The starting design was a 124-residue nanobody (VHH) set against an F5/8 type C domain-containing protein from Hanamia caeni, or possibly one domain of it.

Target sequence: MIFFFLISAGAQAQSNNAGKIQIDNFRVSEIQNKINIGWSTNSGQATNYFEVQKSVDGKNFRTIAYVLGPDPAKPGCECFGCFDKKDSKTQISYYRLKHLDFNGGIQFSEIKMFALK

Starting design: QVKLEESGGGSVQTGGSLRLTCAASGRTFSLKAVGWFRQAPGKEREFVSGIRLSTGKKGYADSVKGRFTISRDNAKNTVDLQMNSLKPEDTAIYYCAAAKGSPPIVSFEDFDYWGQGTQVTVSS

Predicted complex (target, then binder):
């Protein structure tokens, strides 16, 4: 069953008040001696900003980045990212995303683990 | 190098307004983002607002949304923070910071340049 809804003249106000976003392809990997944290969404216009949060114990998270919008070098993609420095003294790090919308709504991603080799 | 200088701080009563200006000088063509941060006595520095210079995309901490407005003037190499409806809890040293980084990341670790800070005091 296929539903096609053309959103009325109010669609842009609805996009600013959209419900939960879908966070896709959340990945944490090493690139060029840095920890690359990347993700994409289907509703970047509803995004005030993301916080990238890090933990070393999987329980206590702190914010390491505020990501305002997608990478402008990747047009057509709502692709976001940041880098973290490697800390040779920390074998395991945990990352999650905190999404903030313009209405005070907060949504968390799953937690991704990164282990040094 | 880039130098950042904040101005416009001062004392105001609850409900008042202040406009902070961050003026950038030096090799400003390399800057990708500007953020405002604040630190109250005994507290950690916190994000207030940021703007991505390539797109004009803006972000605001929830505690200031609807009261503060960030804007830029590329011709003057300035970024302003208009602060309205000020409350005593807005009392802090306000710092301007700028980043060269790509992709467009606004984080403490990604800010390459920091101003000296300007005091904002909001009395009851």

All structures and outcomes here were computed, and no effect on binding has been tested experimentally. Numbering is sequential along each chain and follows no antibody scheme.

The binder's framework residues Phe37 and Phe47, with CDR3's Phe108, rested against target Tyr66, and Phe47 also met target Tyr49. Binder Tyr60 and Lys65 hydrogen-bonded to target Asn48 and Phe102, respectively. From CDR2, Arg52 bonded to the target backbone at Gly69 and Pro70, and Lys57 at Thr47. CDR3's Ile105 lay against target Gly81. Each step edited the incumbent, the best design so far.

## Step 1: positions 29, 103 and 106

With phenylalanine 29 to serine, proline 103 to tyrosine and valine 106 to threonine, the model rated the variant a weaker binder than the incumbent. Binder Phe29 had made no lasting contact, Pro103 had grazed target Asp71 and Phe83, and Val106 had grazed target Val67. The variant could not be placed reliably, so contacts offered no explanation.

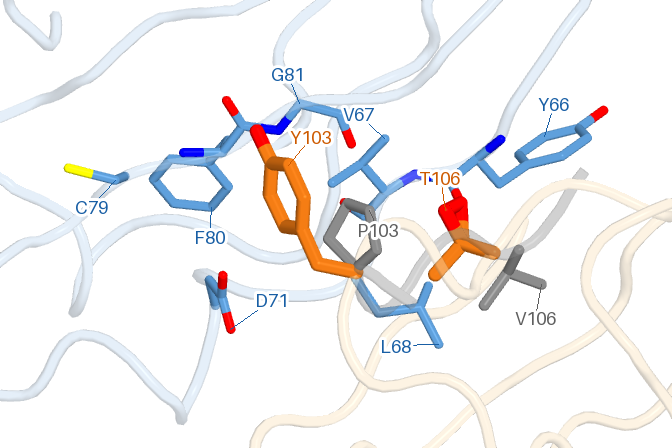
Proline 103 to tyrosine and valine 106 to threonine near target Val67 and Asp71, with old side chains gray, new ones orange and target residues blue. Throughout, dashed lines are the polar contacts of just the one model drawn; some don't hold up in repeat predictions, and the text doesn't count them.

## Step 2: positions 103 to 105

Proline 103 to tyrosine, proline 104 to leucine and isoleucine 105 to leucine made the binder stickier in the prediction, and this became the incumbent. The pose shifted. Where the prolines had only brushed the target, Tyr103 packed against target Val67 and Cys82, and Leu104 formed a backbone hydrogen bond with target Tyr66. Position 105 moved from target Gly81 to Ala65. Binder Val106 gained a backbone bond with target Ile64, while binder Phe108 left Tyr66.

Proline lacks a backbone NH, so replacing the pair may have helped CDR3 pair with the target's strand, though no edit was isolated.

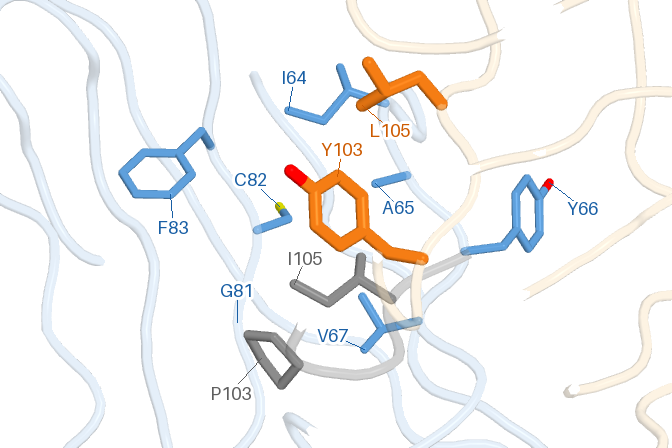
Proline 103 to tyrosine and isoleucine 105 to leucine by target Ala65, Val67 and Cys82, with the old binder laid onto the new pose.

## Step 3: positions 58 and 105

Relative to the incumbent, lysine 58 to threonine with leucine 105 to isoleucine weakened the predicted association. Position 58 lost its faint touch on target Asn48 and Phe102. Ile105 only skimmed target Ala65, and binder Val106 came off target Thr63. Isoleucine branches closer to the backbone than leucine and may have fitted less well along the strand.

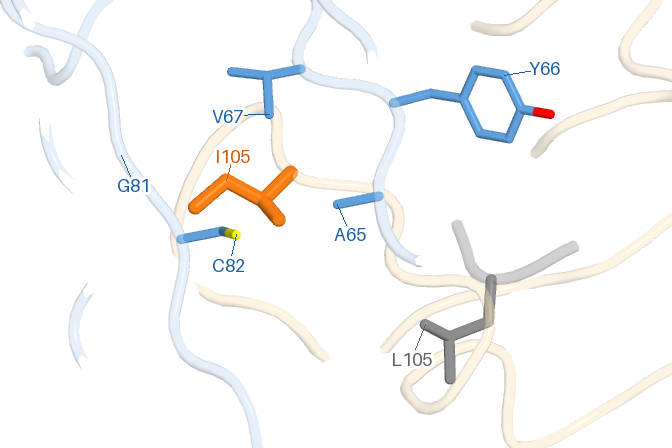
Leucine 105 to isoleucine by target Ala65, with the old binder laid onto the new pose.

## Step 4: positions 50 and 58

Given glycine 50 to tryptophan and lysine 58 to glutamate, the binder was expected to bind far worse. Gly50 had scarcely reached target Leu68, whereas Trp50 pressed on target Asn48, Tyr49 and Leu68 and hydrogen-bonded to Asn48. Glu58 stayed peripheral. Binder Arg52 lost its hold on target Leu68 and Pro70, suggesting that the bulky ring made its contacts by disturbing the surrounding fit.

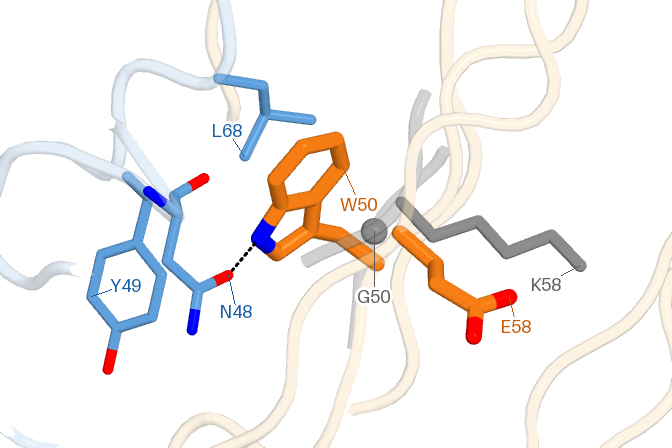
Glycine 50 to tryptophan and lysine 58 to glutamate by target Asn48, Tyr49 and Leu68.

## Step 5: positions 50 and 103

Under glycine 50 to leucine and tyrosine 103 to leucine, computed affinity fell steeply. No dependable pose emerged. Crowding beside target Leu68 was a plausible cause, but the ring that had covered target Val67 and Cys82 was also gone.

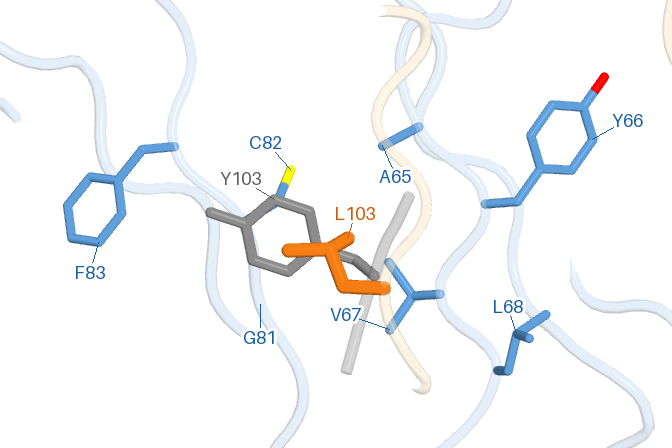
Tyrosine 103 to leucine by target Val67 and Cys82.

## Step 6: positions 102 and 106

For serine 102 to asparagine with valine 106 to threonine, the predicted binding outlook was positive, and both edits were carried forward. Asn102 gave up serine's backbone bond with target Leu68 and only skirted the neighboring loop. Thr106 kept the backbone pairing with target Ile64 and added a hydrogen bond to the backbone of target Thr63. Threonine offers valine's shape with a hydroxyl, which may have suited this strand edge, but the credit could not be divided.

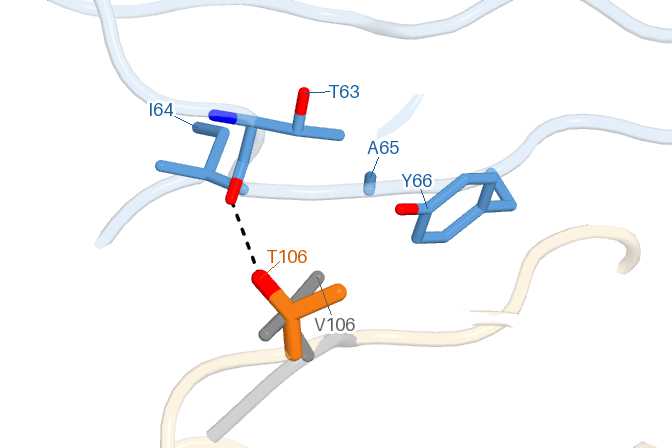
Valine 106 to threonine by target Thr63, Ile64 and Tyr66.

## Step 7: positions 57 and 112

By the model's reckoning, lysine 57 to arginine with aspartate 112 to glutamine gave a stronger binder, the new incumbent. Lys57 had bonded to the target backbone at Thr47 and Asn48. Arg57 bonded instead at Leu68 and lay against Gly69, and binder Arg52 regained its bond to Gly69. Arginine's broad polar tip suits exposed backbone carbonyls, which may have helped. Position 112 made no persistent contact either way, although the lost charge could have mattered.

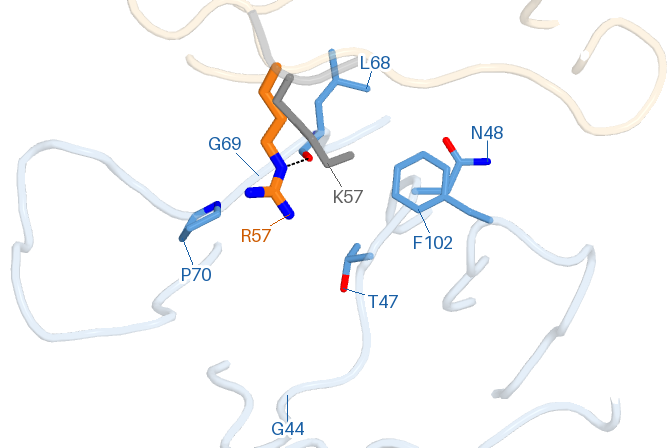
Lysine 57 to arginine among target Thr47, Asn48, Leu68 and Gly69.

## Step 8: positions 51 and 57

Isoleucine 51 to phenylalanine and arginine 57 to leucine left the modeled binder less sticky. Position 51 only grazed target Leu68, before and after. Leu57, whose side chain cannot hydrogen-bond, lost the link to that residue's backbone and barely reached target Gly69. A greasy group may have been ill suited there, or Phe51 may have strained CDR2.

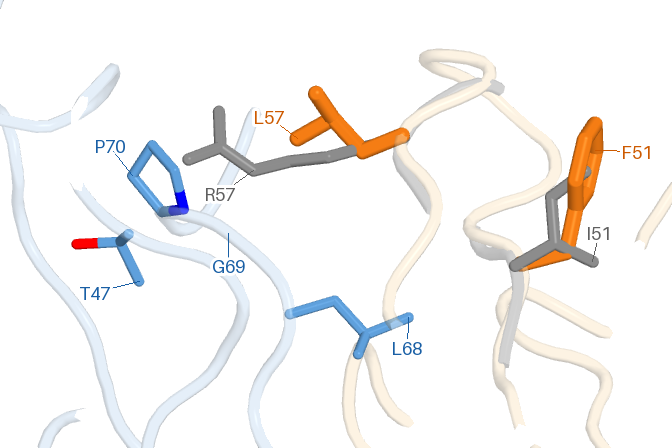
Arginine 57 to leucine and isoleucine 51 to phenylalanine by target Leu68 and Gly69.

## Step 9: positions 103 and 106

Tyrosine 103 to isoleucine with threonine 106 to glutamine loosened the predicted association. Ile103 still met target Val67 and Cys82 but lacked the bond Tyr103 had made to target Phe83's backbone in this incumbent. Gln106 traded the bond to target Thr63 for one to Tyr66. Binder Arg52 and Arg57 also lost their bonds to the target's Leu68–Pro70 loop, so the cost seemed to spread beyond CDR3.

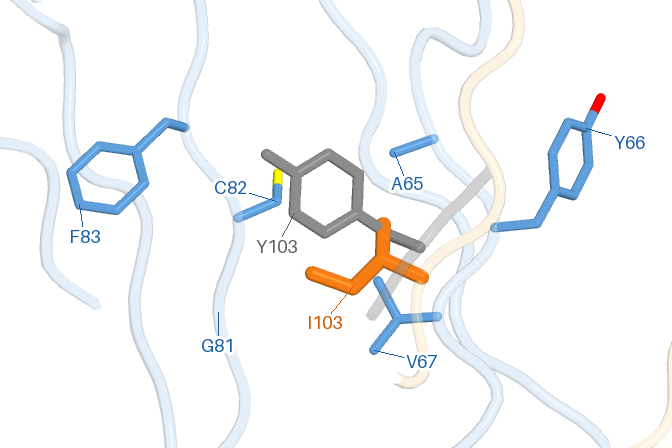
Tyrosine 103 to isoleucine by target Val67, Cys82 and Phe83.

## Step 10: positions 50 and 54

With glycine 50 to proline and serine 54 to arginine, the binder was predicted to bind worse. Pro50 made fuller contact with target Leu68, while Arg54, like serine, hardly touched target Pro72. The contacts did not explain the decline. Proline may have constrained a backbone better served by glycine.

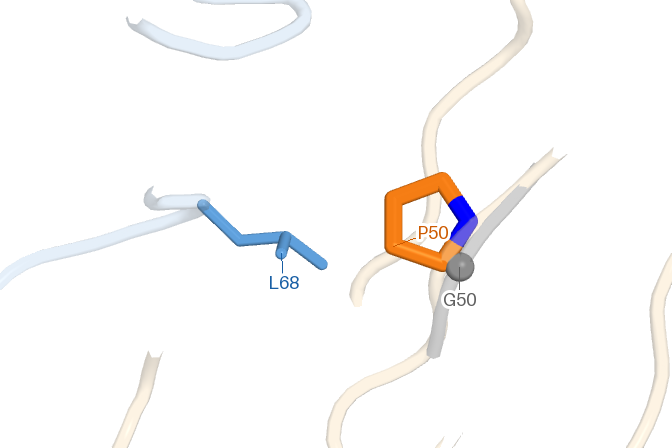
Glycine 50 to proline by target Leu68.

## Step 11: positions 52 and 54

Under arginine 52 to methionine and serine 54 to glutamine, computed affinity rose, and the variant became the incumbent. Met52 gave up arginine's bonds to the target backbone at Gly69 and Pro70 and settled against Leu68 and Gly69. Gln54 and its neighbor Thr55 now packed against target Pro72. Close nonpolar contact with this proline-rich loop apparently outweighed the lost hydrogen bonds.

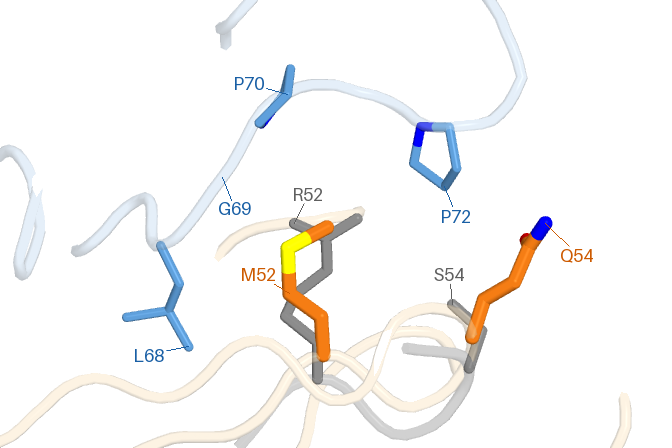
Arginine 52 to methionine and serine 54 to glutamine along target Leu68, Gly69, Pro70 and Pro72.

## Step 12: positions 103 and 106

For tyrosine 103 to phenylalanine with threonine 106 to valine, the predicted binding outlook was about neutral, and the incumbent stayed. Phe103 kept target Cys82 and exchanged Val67 for Phe83. Val106 lost target Thr63 but held the backbone pairing with Ile64. Binder Phe111 gained contact with target Lys34 and Phe83. Neither hydroxyl appeared essential, though that new packing may have compensated.

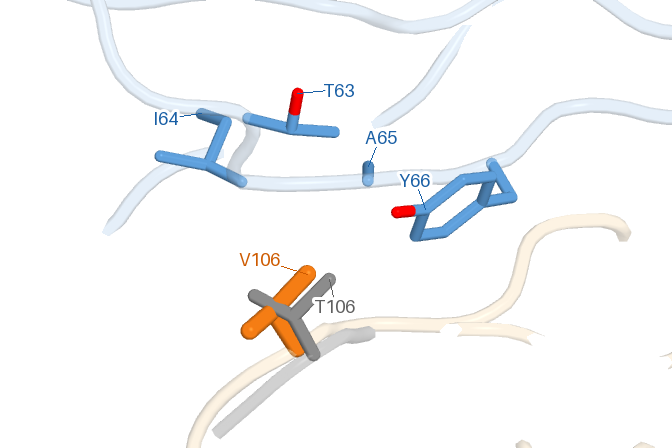
Threonine 106 to valine by target Thr63, Ile64 and Tyr66.

## Step 13: positions 51 and 57

The model judged isoleucine 51 to methionine with arginine 57 to asparagine about as good as the incumbent, which was retained. Met51 remained marginal at target Leu68. Asn57 lost arginine's bonds to the target backbone at Gly44 and Leu68, while binder Asn102 gained packing on target Pro72. Arginine's bonds therefore looked dispensable in this setting.

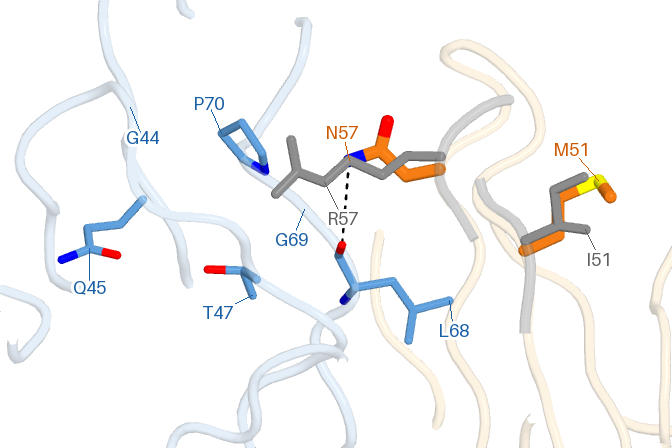
Arginine 57 to asparagine and isoleucine 51 to methionine near target Gly44, Leu68 and Gly69.

## Step 14: positions 50 and 57

Glycine 50 to phenylalanine and arginine 57 to serine made the binder far less sticky in the prediction. The model found no trustworthy placement. Since a short polar residue had just been tolerated at 57, bulk at 50 beside target Leu68 was the likelier cause.

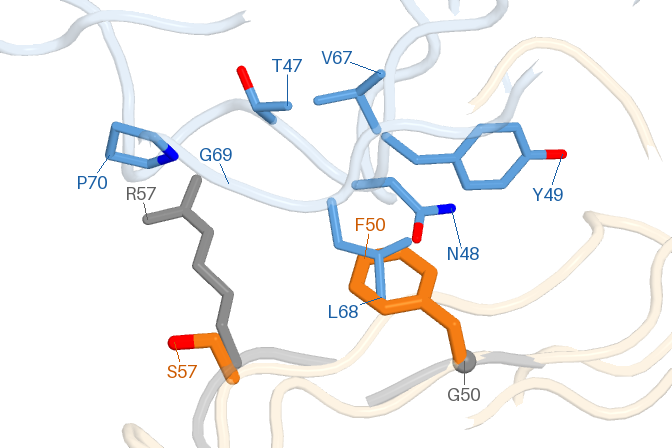
Arginine 57 to serine and glycine 50 to phenylalanine near target Tyr49 and Leu68, with the variant laid onto the earlier pose.

## Step 15: positions 102 and 103

Asparagine 102 to glycine with tyrosine 103 to glutamine weakened the modeled association. Position 102 still made only glancing contacts. Gln103 kept target Cys82 and bonded to Phe83's backbone but left Val67. Binder Thr106 lost its pairing with target Ile64, and binder Met52 came off Gly69. Losing the ring and adding a flexible glycine may have unsettled CDR3.

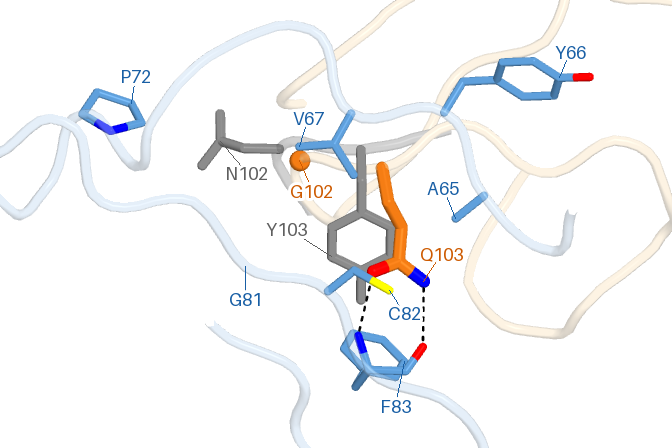
Tyrosine 103 to glutamine and asparagine 102 to glycine by target Val67, Cys82 and Phe83.

## Step 16: positions 102 and 109

Given asparagine 102 to glutamate and glutamate 109 to leucine, the binder was expected to bind about the same, and the incumbent stood. Glu102 packed against target Pro72 but brought its negative charge near target Asp71, effects that may have canceled. Position 109 lost only a faint touch on target Lys85.

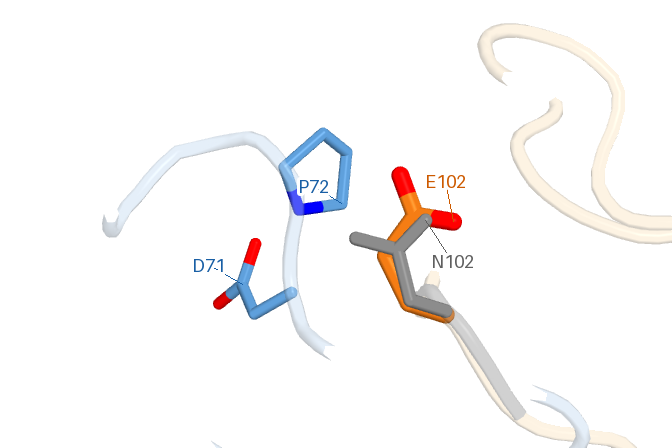
Asparagine 102 to glutamate by target Asp71 and Pro72.

## The final design

The best design came from step 11, with a confidently modeled interface and far better predicted binding than the start. It carried Met52, Gln54, Arg57, Asn102, Tyr103, Leu104, Leu105, Thr106 and Gln112.

Final sequence: QVKLEESGGGSVQTGGSLRLTCAASGRTFSLKAVGWFRQAPGKEREFVSGIMLQTGRKGYADSVKGRFTISRDNAKNTVDLQMNSLKPEDTAIYYCAAAKGNYLLTSFEDFQYWGQGTQVTVSS

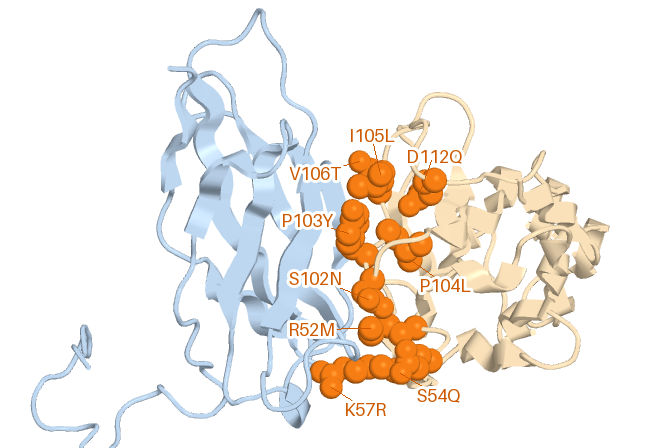
The final complex, with the target pale blue, the binder pale orange and side chains that differ from the start as orange spheres.

The predictions favor a binder whose CDR3 pairs, through the backbone at 104 and 106, with the target strand from Thr63 to Val67. They favor an aromatic ring at binder 103 against target Cys82, leucines at 104 and 105, and threonine or valine at 106. Framework Phe37 and Phe47 covered target Tyr66, and Tyr60 and Lys65 held target Asn48 and Phe102, though none of these was varied. Along the target's Leu68–Pro72 loop, the favored binder residues are methionine at 52, glutamine at 54 and a polar residue, arginine or asparagine, at 57.

Because edits came in groups, these preferences remain inferences. The predictions disfavor proline at 104, a nonaromatic residue at 103 and, most consistently, replacing the binder's Gly50: every variant that did so fared worse, even when it added contacts.